# Shaping a nanobody interface with a tRNA methyltransferase

The target is tRNA (cytidine(56)-2'-O)-methyltransferase from Methanoregula boonei: MAGKEVVILRIGHRPERDQRVTTHVALTGRALGACGMYLAASDKGVVQSVLDVAERWGGQFFCEDNIRWRTCIKDWKAAGGKVAHLTMYGINLPDIIEEIRPCEKLLVVVGAEKVPGEMYGLADYNVAVTGQPHSEIASLALFLDRYHDGREFAGEFPGAKIRIIPSRAGKQTEEL

The starting binder is a nanobody (VHH): QLQLVESGGGLVQAGGSLRLSCTASGSSYRMGWFRQGPGKEREFVAYIYVNSGSTYYADSVKGRFTISRDNAKNTLYLQMNSLKSEDTAVYYCAALVPSFGSAEEVWGKGTRVTVSS

Folding the sequences together gives this model.
């Protein structure tokens, strides 16, 4: 499990329309074994919402807006990283995941709207979570689970102010 | 593990200036400075995001301190101007790096700044 670095790159975000979905893309990444999110738009509200969750629920997760996404991809590759683009037009997840899983430094691109056609050529992997329309949040969650091979469920969140106590029948929490 | 080495601390008269440096042994997502004054909790001073270059400052230092970074050298700077006795503290470099399932903040050992009146 050591040596895996996963960062989300959110492209196509529109501050007036996509705040809720983009926030949940980041929170899904945080819960499922991503280090942080680069946001290719200016949106301090999303950044603050994500950081507020990390402050209360623990762990570290960076969220940085104003990212120039083409430069981000270029620099990621120059640093030896690989790029996986989540798109319904890609290769279906079960058919490509064994090729991706050995990558130790991975940028996962999640689009909010139509992505520029250029993105498909910039990605090392174009990955579909089926070819059917659905939420990019679900695509990210299924991808991260397959990439980490379930190990993300053992993740820890140091400094949390609240913790869930698993229960067969009820809501149980602990303040820390 | 990422190593952070601070330098540039010392004794300075109020109104004076100092520049702190922090050399990192590798890359990070974000670097920053914190400080801990006598009998006080460690407090945030400034951050710089490595990719965008965006900077953030505590209100107490805005307009007086400037954070910057030399990307080629992996070196962080804090230019401190118009120093006040309240700025007396141990200054710590911090860097946010990858960790499994999360990111992790790594800390330097600190460099002491004393502002005399």
């Amino acid at each position: 499990m050591a040596g895996k670095e996963v960062v989300i790159l959110r492209i196509g975000h529109r501050p007036e329309r996509d705040q809720r979905v983009t926030t949940h893309v980041a929170l899904t990444g945080r819960a499922l074994g991503a280090c942080g999110m680069y946001l290719a738009a200016s949106d301090k509200g999303v950044v603050q919402s994500v950081l507020d969750v990390a402050e209360r629920w623990g762990g570290q997760f960076f969220c940085e807006d104003n990212i120039r996404w083409r430069t981000c991809i270029k620099d990621w590759k120059a640093a030896g990283g690989k790029v996986a683009h989540l798109t319904m037009y890609g290769i279906n997840l079960p058919d490509i995941i064994e090729e991706i899983r050995p990558c130790e430094k991975l940028l996962v691109v999640v689009g909010a709207e139509k992505v520029p056609g250029e993105m498909y050529g910039l990605a090392d992997y174009n990955v579909a979570v089926t070819g059917q329309p659905h939420s990019e949040i679900a695509s990210l969650a299924l991808f991260l689970d397959r990439y980490h091979d379930g190990r993300e469920f053992a993740g820890e969140f140091p400094g949390a102010k609240i913790r869930i106590i698993p229960s067969r029948a009820g809501k149980q929490t602990e303040e820390l | 593990q990422l190593q952070l080495v601070e330098s540039g601390g010392g004794l300075v008269q109020a109104g004076g200036s100092l520049r702190l440096s922090c050399t990192a042994s590798g890359s990070s997502y974000r670097m920053g400075w914190f400080r801990q004054g006598p009998g006080k909790e460690r407090e945030f001073v400034a951050y710089i995001y490595v990719n965008s270059g965006s900077t953030y400052y505590a209100d107490s230092v805005k307009g007086r301190f400037t954070i910057s970074r030399d990307n080629a050298k992996n070196t962080l700077y804090l230019q401190m101007n118009s120093l006040k006795s309240e700025d007396t503290a141990v200054y710590y470099c911090a860097a946010l790096v990858p960790s499994f399932g999360s990111a992790e903040e790594v800390w330097g050992k600190g460099t002491r700044v004393t502002v005399s009146s």

The site combines strands, loops and helices of the target. Binder Tyr29, in the first complementarity-determining region (CDR1), lies against target Glu5, Val7, Cys35 and Phe62. CDR2 meets target Tyr38, Glu64 and Ile67, while CDR3 reaches target Gln60, Phe62 and the amino terminus. Numbering is sequential along each chain and follows no antibody scheme.

All structures and binding effects described here are computed rather than measured. Each mutant is made from the baseline, the best design so far, and compared with it.

## CDR3 and its neighboring loops

Mutating binder phenylalanine 100 to tyrosine leaves computed binding about the same. The ring still touches target Met1, now also meets Gly3 and hydrogen-bonds to Arg151. Losses elsewhere, including the backbone hydrogen bond between binder Ala103 and target Gln60, may offset these gains. Phe100 stays.

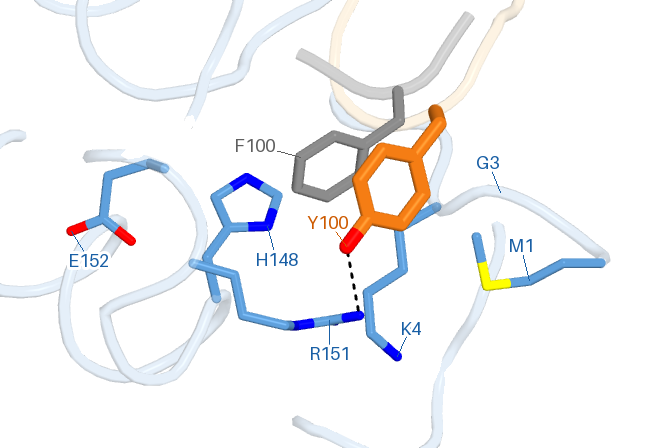
Phenylalanine 100 to tyrosine near target Met1, Gly3 and Arg151, with the old side chain gray, the new one orange and target residues blue. Each close-up shows one of several predicted models, with close polar atoms joined by dashes; a bond that most other predictions lack is treated as absent in the text.

Changing alanine 103 to histidine is expected to hurt greatly. Ala103 rests against target Gln60, backbone bonded to backbone, whereas the mutant cannot be placed reliably on the target. Such a close approach may leave little room for a ring.

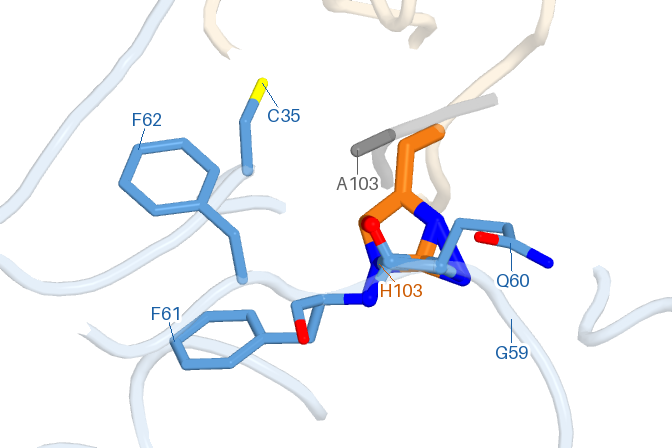
Alanine 103 to histidine, with target Cys35, Gln60 and Phe62.

With tyrosine 29 to aspartate, computed binding goes down sharply. Tyr29 covers a largely nonpolar target patch of Val7, Cys35 and Phe62 and hydrogen-bonds to Glu5. The mutant has no dependable modelled position, but aspartate would plausibly uncover that patch and repel the glutamate.

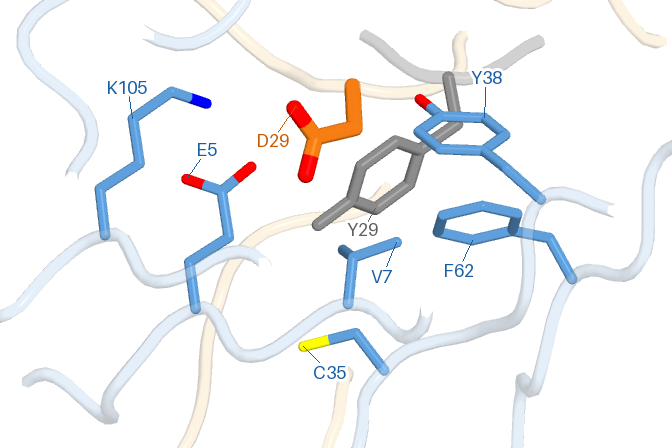
Tyrosine 29 to aspartate, with target Glu5, Val7, Cys35 and Phe62.

Asparagine 51 to isoleucine is computed to be roughly neutral and is not kept. Both side chains lie against target Tyr38 and Ile67. The mutant adds a hydrogen bond from its backbone to target Glu64, while other hydrogen bonds come and go with no apparent net benefit.

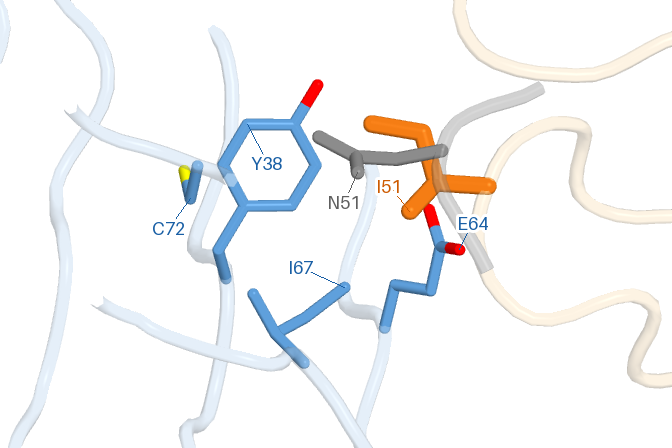
Asparagine 51 to isoleucine, with target Tyr38, Glu64 and Ile67.

Alanine 103 to phenylalanine is computed to be strongly unfavorable. The fit against target Gln60 gives way to an uncertain complex. Since a nonpolar ring fares as poorly as histidine, size is a likelier cause than polarity.

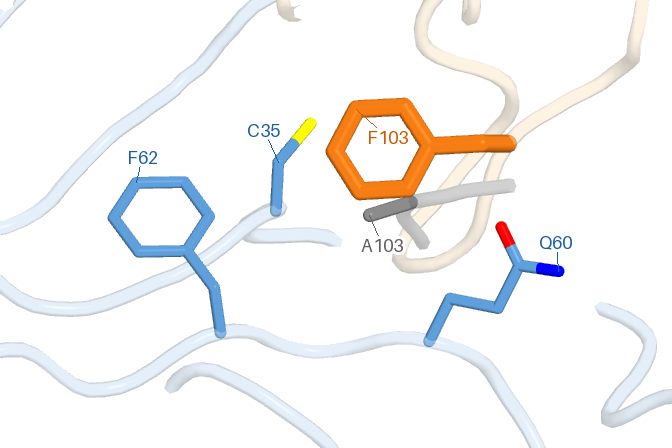
Alanine 103 to phenylalanine, with target Cys35, Gln60 and Phe62.

On mutating glycine 101 to proline, computed binding goes up. Glycine only grazes target Gly33 and Ala34; proline forms a backbone hydrogen bond with Ala34 and rests against Gly155. Binder Phe100 also gains contact with target Gly3, His148 and Glu152, although binder Ser102 and Ala103 lose their hydrogen bonds to target Gln60. Proline restricts backbone rotation and may hold the loop in a shape that suits this surface. This mutant becomes the baseline.

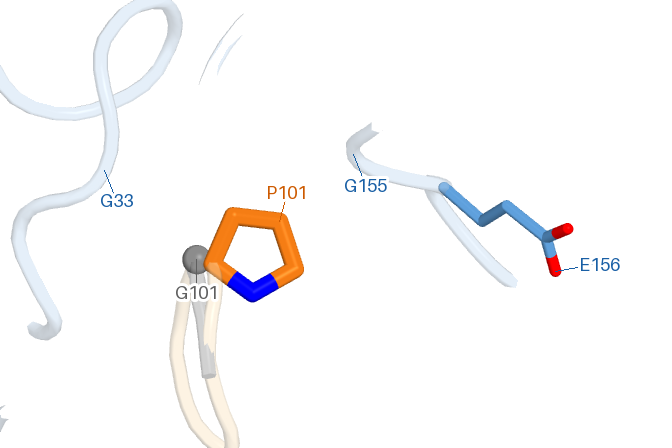
Glycine 101 to proline, with target Gly33, Gly155 and Glu156.

## Along the target's strands

Leucine 96 to methionine is expected to hurt. Leucine contacts target Gln60 and Phe62, and methionine adds Phe61, but binder Ser102 trades its hydrogen bond to the target's Phe61 backbone for one to Gln60. The contacts do not clearly explain the decline; the more flexible side chain may cost more to immobilize.

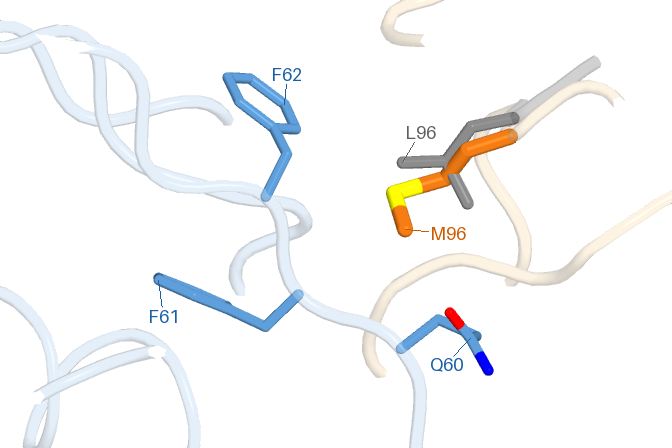
Leucine 96 to methionine, with target Gln60, Phe61 and Phe62.

With asparagine 51 to tryptophan, computed binding goes down. The indole reaches beyond target Tyr38 and Ile67 to Thr71, Cys72 and Asp75, but the backbone of binder Ser52 loses its hydrogen bond to target Glu64. Accommodating so large a ring may disturb the surrounding fit despite the wider contact.

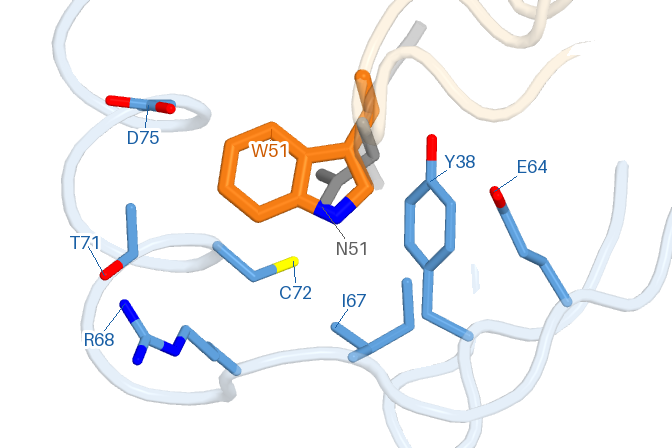
Asparagine 51 to tryptophan, with target Tyr38, Ile67, Thr71, Cys72 and Asp75.

## The tip and flanks of CDR3

Alanine 103 to tryptophan is computed to be highly unfavorable. Alanine still touches target Gln60 in this baseline, while the mutant yields no trustworthy arrangement. Space appears limited even with Pro101 in the loop.

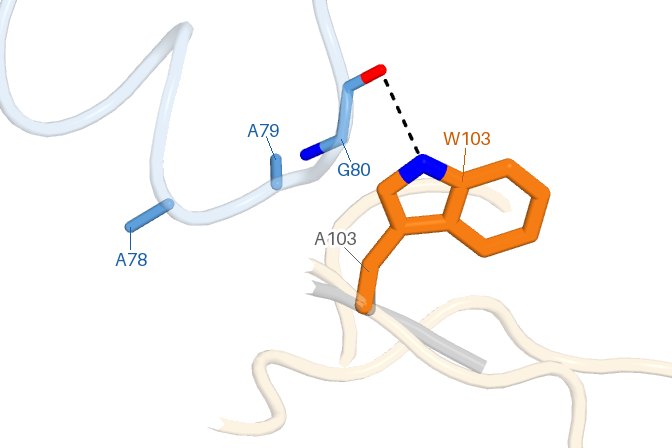
Alanine 103 to tryptophan, with the old binder overlaid on the new pose near target Ala78, Ala79 and Gly80.

Changing phenylalanine 100 to histidine sends computed binding far down. Phenylalanine lies against target Gly3, His148, Arg151 and Glu152; histidine picks up Lys4 but loses His148 and Glu152. The smaller, more polar ring probably covers this helix less well.

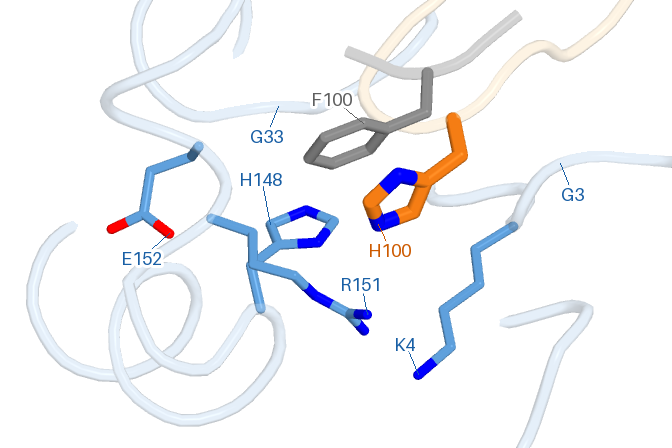
Phenylalanine 100 to histidine, with target Gly3, Lys4, His148, Arg151 and Glu152.

Proline 101 to histidine is expected to hurt badly. Histidine hydrogen-bonds to the backbone of target Glu156 but gives up the Ala34 bond and the Gly155 contact. Binder Phe100 also leaves target Gly3 and His148, supporting the idea that proline positions its neighbor.

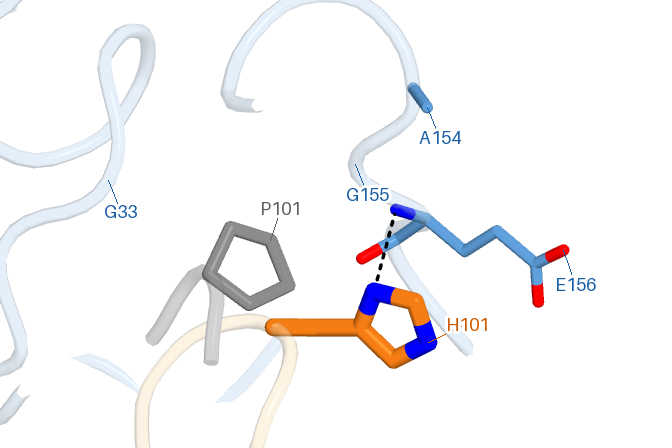
Proline 101 to histidine, with target Gly33, Gly155 and Glu156.

Mutating leucine 96 to tyrosine is computed to be very unfavorable. Leucine fits against target Gln60 and Phe62, but the mutant's placement is too uncertain to interpret. A long, rigid ring may not fit there.

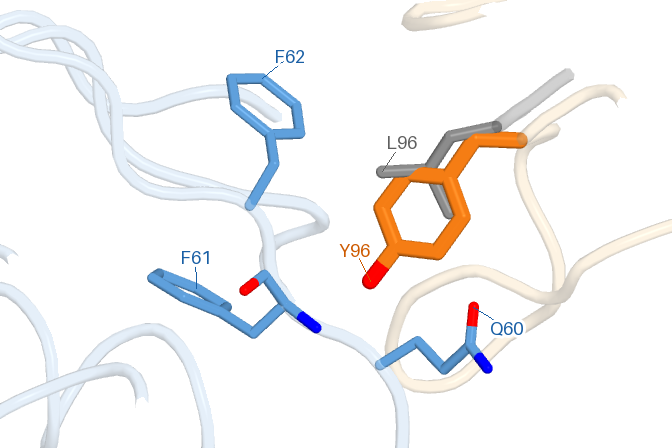
Leucine 96 to tyrosine, with target Gln60, Phe61 and Phe62.

For phenylalanine 100 to glutamate, computed binding goes down steeply. A hydrogen bond to the backbone of target Lys4 replaces the ring's packing, and binder Pro101 loses target Gly155. No salt bridge to target Arg151 appears, suggesting that this site prefers a broad aromatic surface to a negative charge.

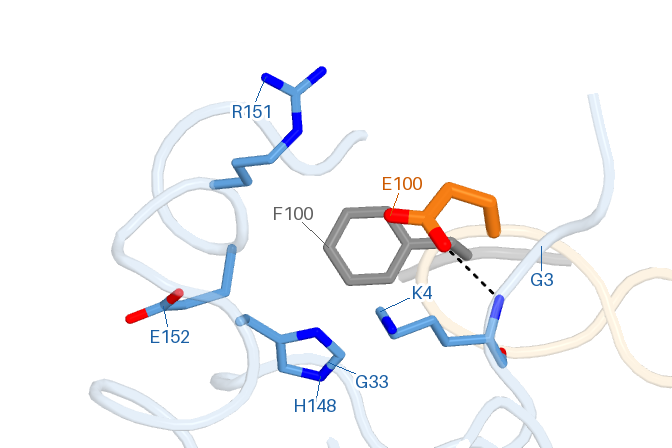
Phenylalanine 100 to glutamate, with target Lys4, His148, Arg151 and Glu152.

Alanine 103 to tyrosine is expected to hurt severely. As with the other rings here, a defined contact with target Gln60 gives way to an unreliable model, again consistent with crowding.

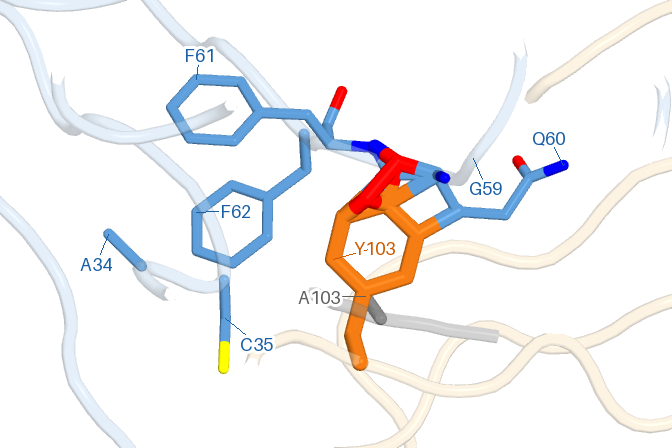
Alanine 103 to tyrosine, with target Cys35, Gln60 and Phe62.

## Where CDR2 and CDR3 meet the target's loops

Asparagine 51 to leucine is computed to be favorable. Leucine keeps the contacts with target Tyr38 and Ile67 and extends to Cys72, a largely nonpolar group suited to a hydrocarbon side chain. Shape seems to matter too: isoleucine does not reach Cys72, and tryptophan reaches it with much more bulk. The backbone of binder Ser52 loses its bond to target Glu64 here as well, so that loss alone cannot explain the tryptophan result. Leu51 joins Pro101 in the baseline.

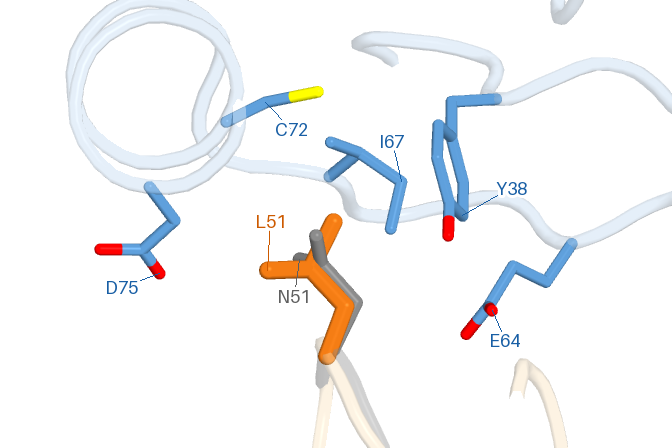
Asparagine 51 to leucine, with target Tyr38, Ile67 and Cys72.

Changing serine 102 to asparagine is expected to help. Serine hydrogen-bonds to the backbone of target Phe61; the longer amide instead bonds to the backbones of target Arg30 and Ala34 and touches Phe157. Binder Pro101 gains contact with target Glu156 and Phe157, and binder Ala103 recovers its backbone bond with target Gln60. Asparagine thus appears to seat the whole loop more closely, and it is kept.

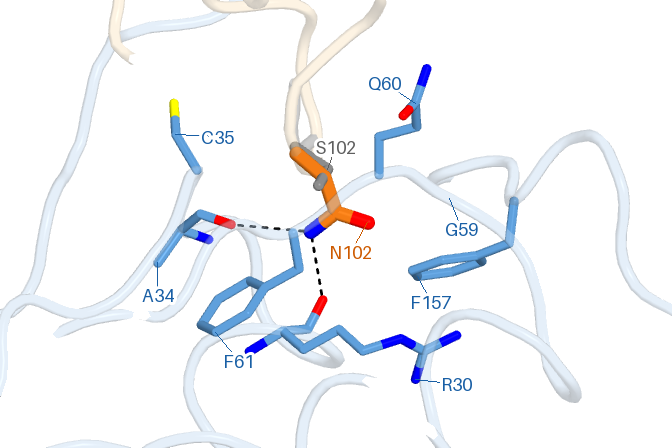
Serine 102 to asparagine, with target Arg30, Ala34, Phe61 and Phe157.

## The whole interface

The best design combines glycine 101 to proline, asparagine 51 to leucine and serine 102 to asparagine. Its computed binding is far better than that of the starting nanobody, and its interface is predicted with confidence.

Its sequence is: QLQLVESGGGLVQAGGSLRLSCTASGSSYRMGWFRQGPGKEREFVAYIYVLSGSTYYADSVKGRFTISRDNAKNTLYLQMNSLKSEDTAVYYCAALVPSFPNAEEVWGKGTRVTVSS

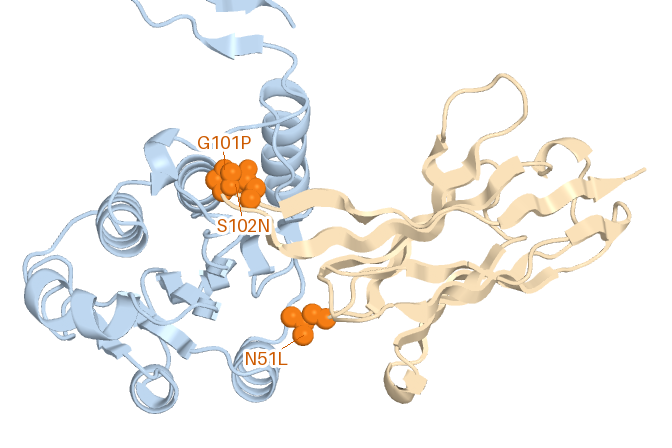
The final complex, with the target pale blue, the binder pale orange and the side chains that differ from the start as orange spheres.

Along the target's strands, the predictions favor aromatic Tyr29 over target Val7, Cys35 and Phe62, with medium-sized nonpolar side chains nearby: Leu51 against target Tyr38, Ile67 and Cys72, and Leu96 against target Gln60 and Phe62. At the CDR3 tip, they favor a broad aromatic ring at 100 (phenylalanine, with tyrosine comparable in the starting design), a rigid proline at 101, an asparagine at 102 that bonds to the target's backbone, and a small alanine at 103.

They disfavor acidic replacements at binder positions 29 and 100, histidine at 100 or 101, tryptophan at 51, methionine or tyrosine at 96, and any aromatic ring at 103.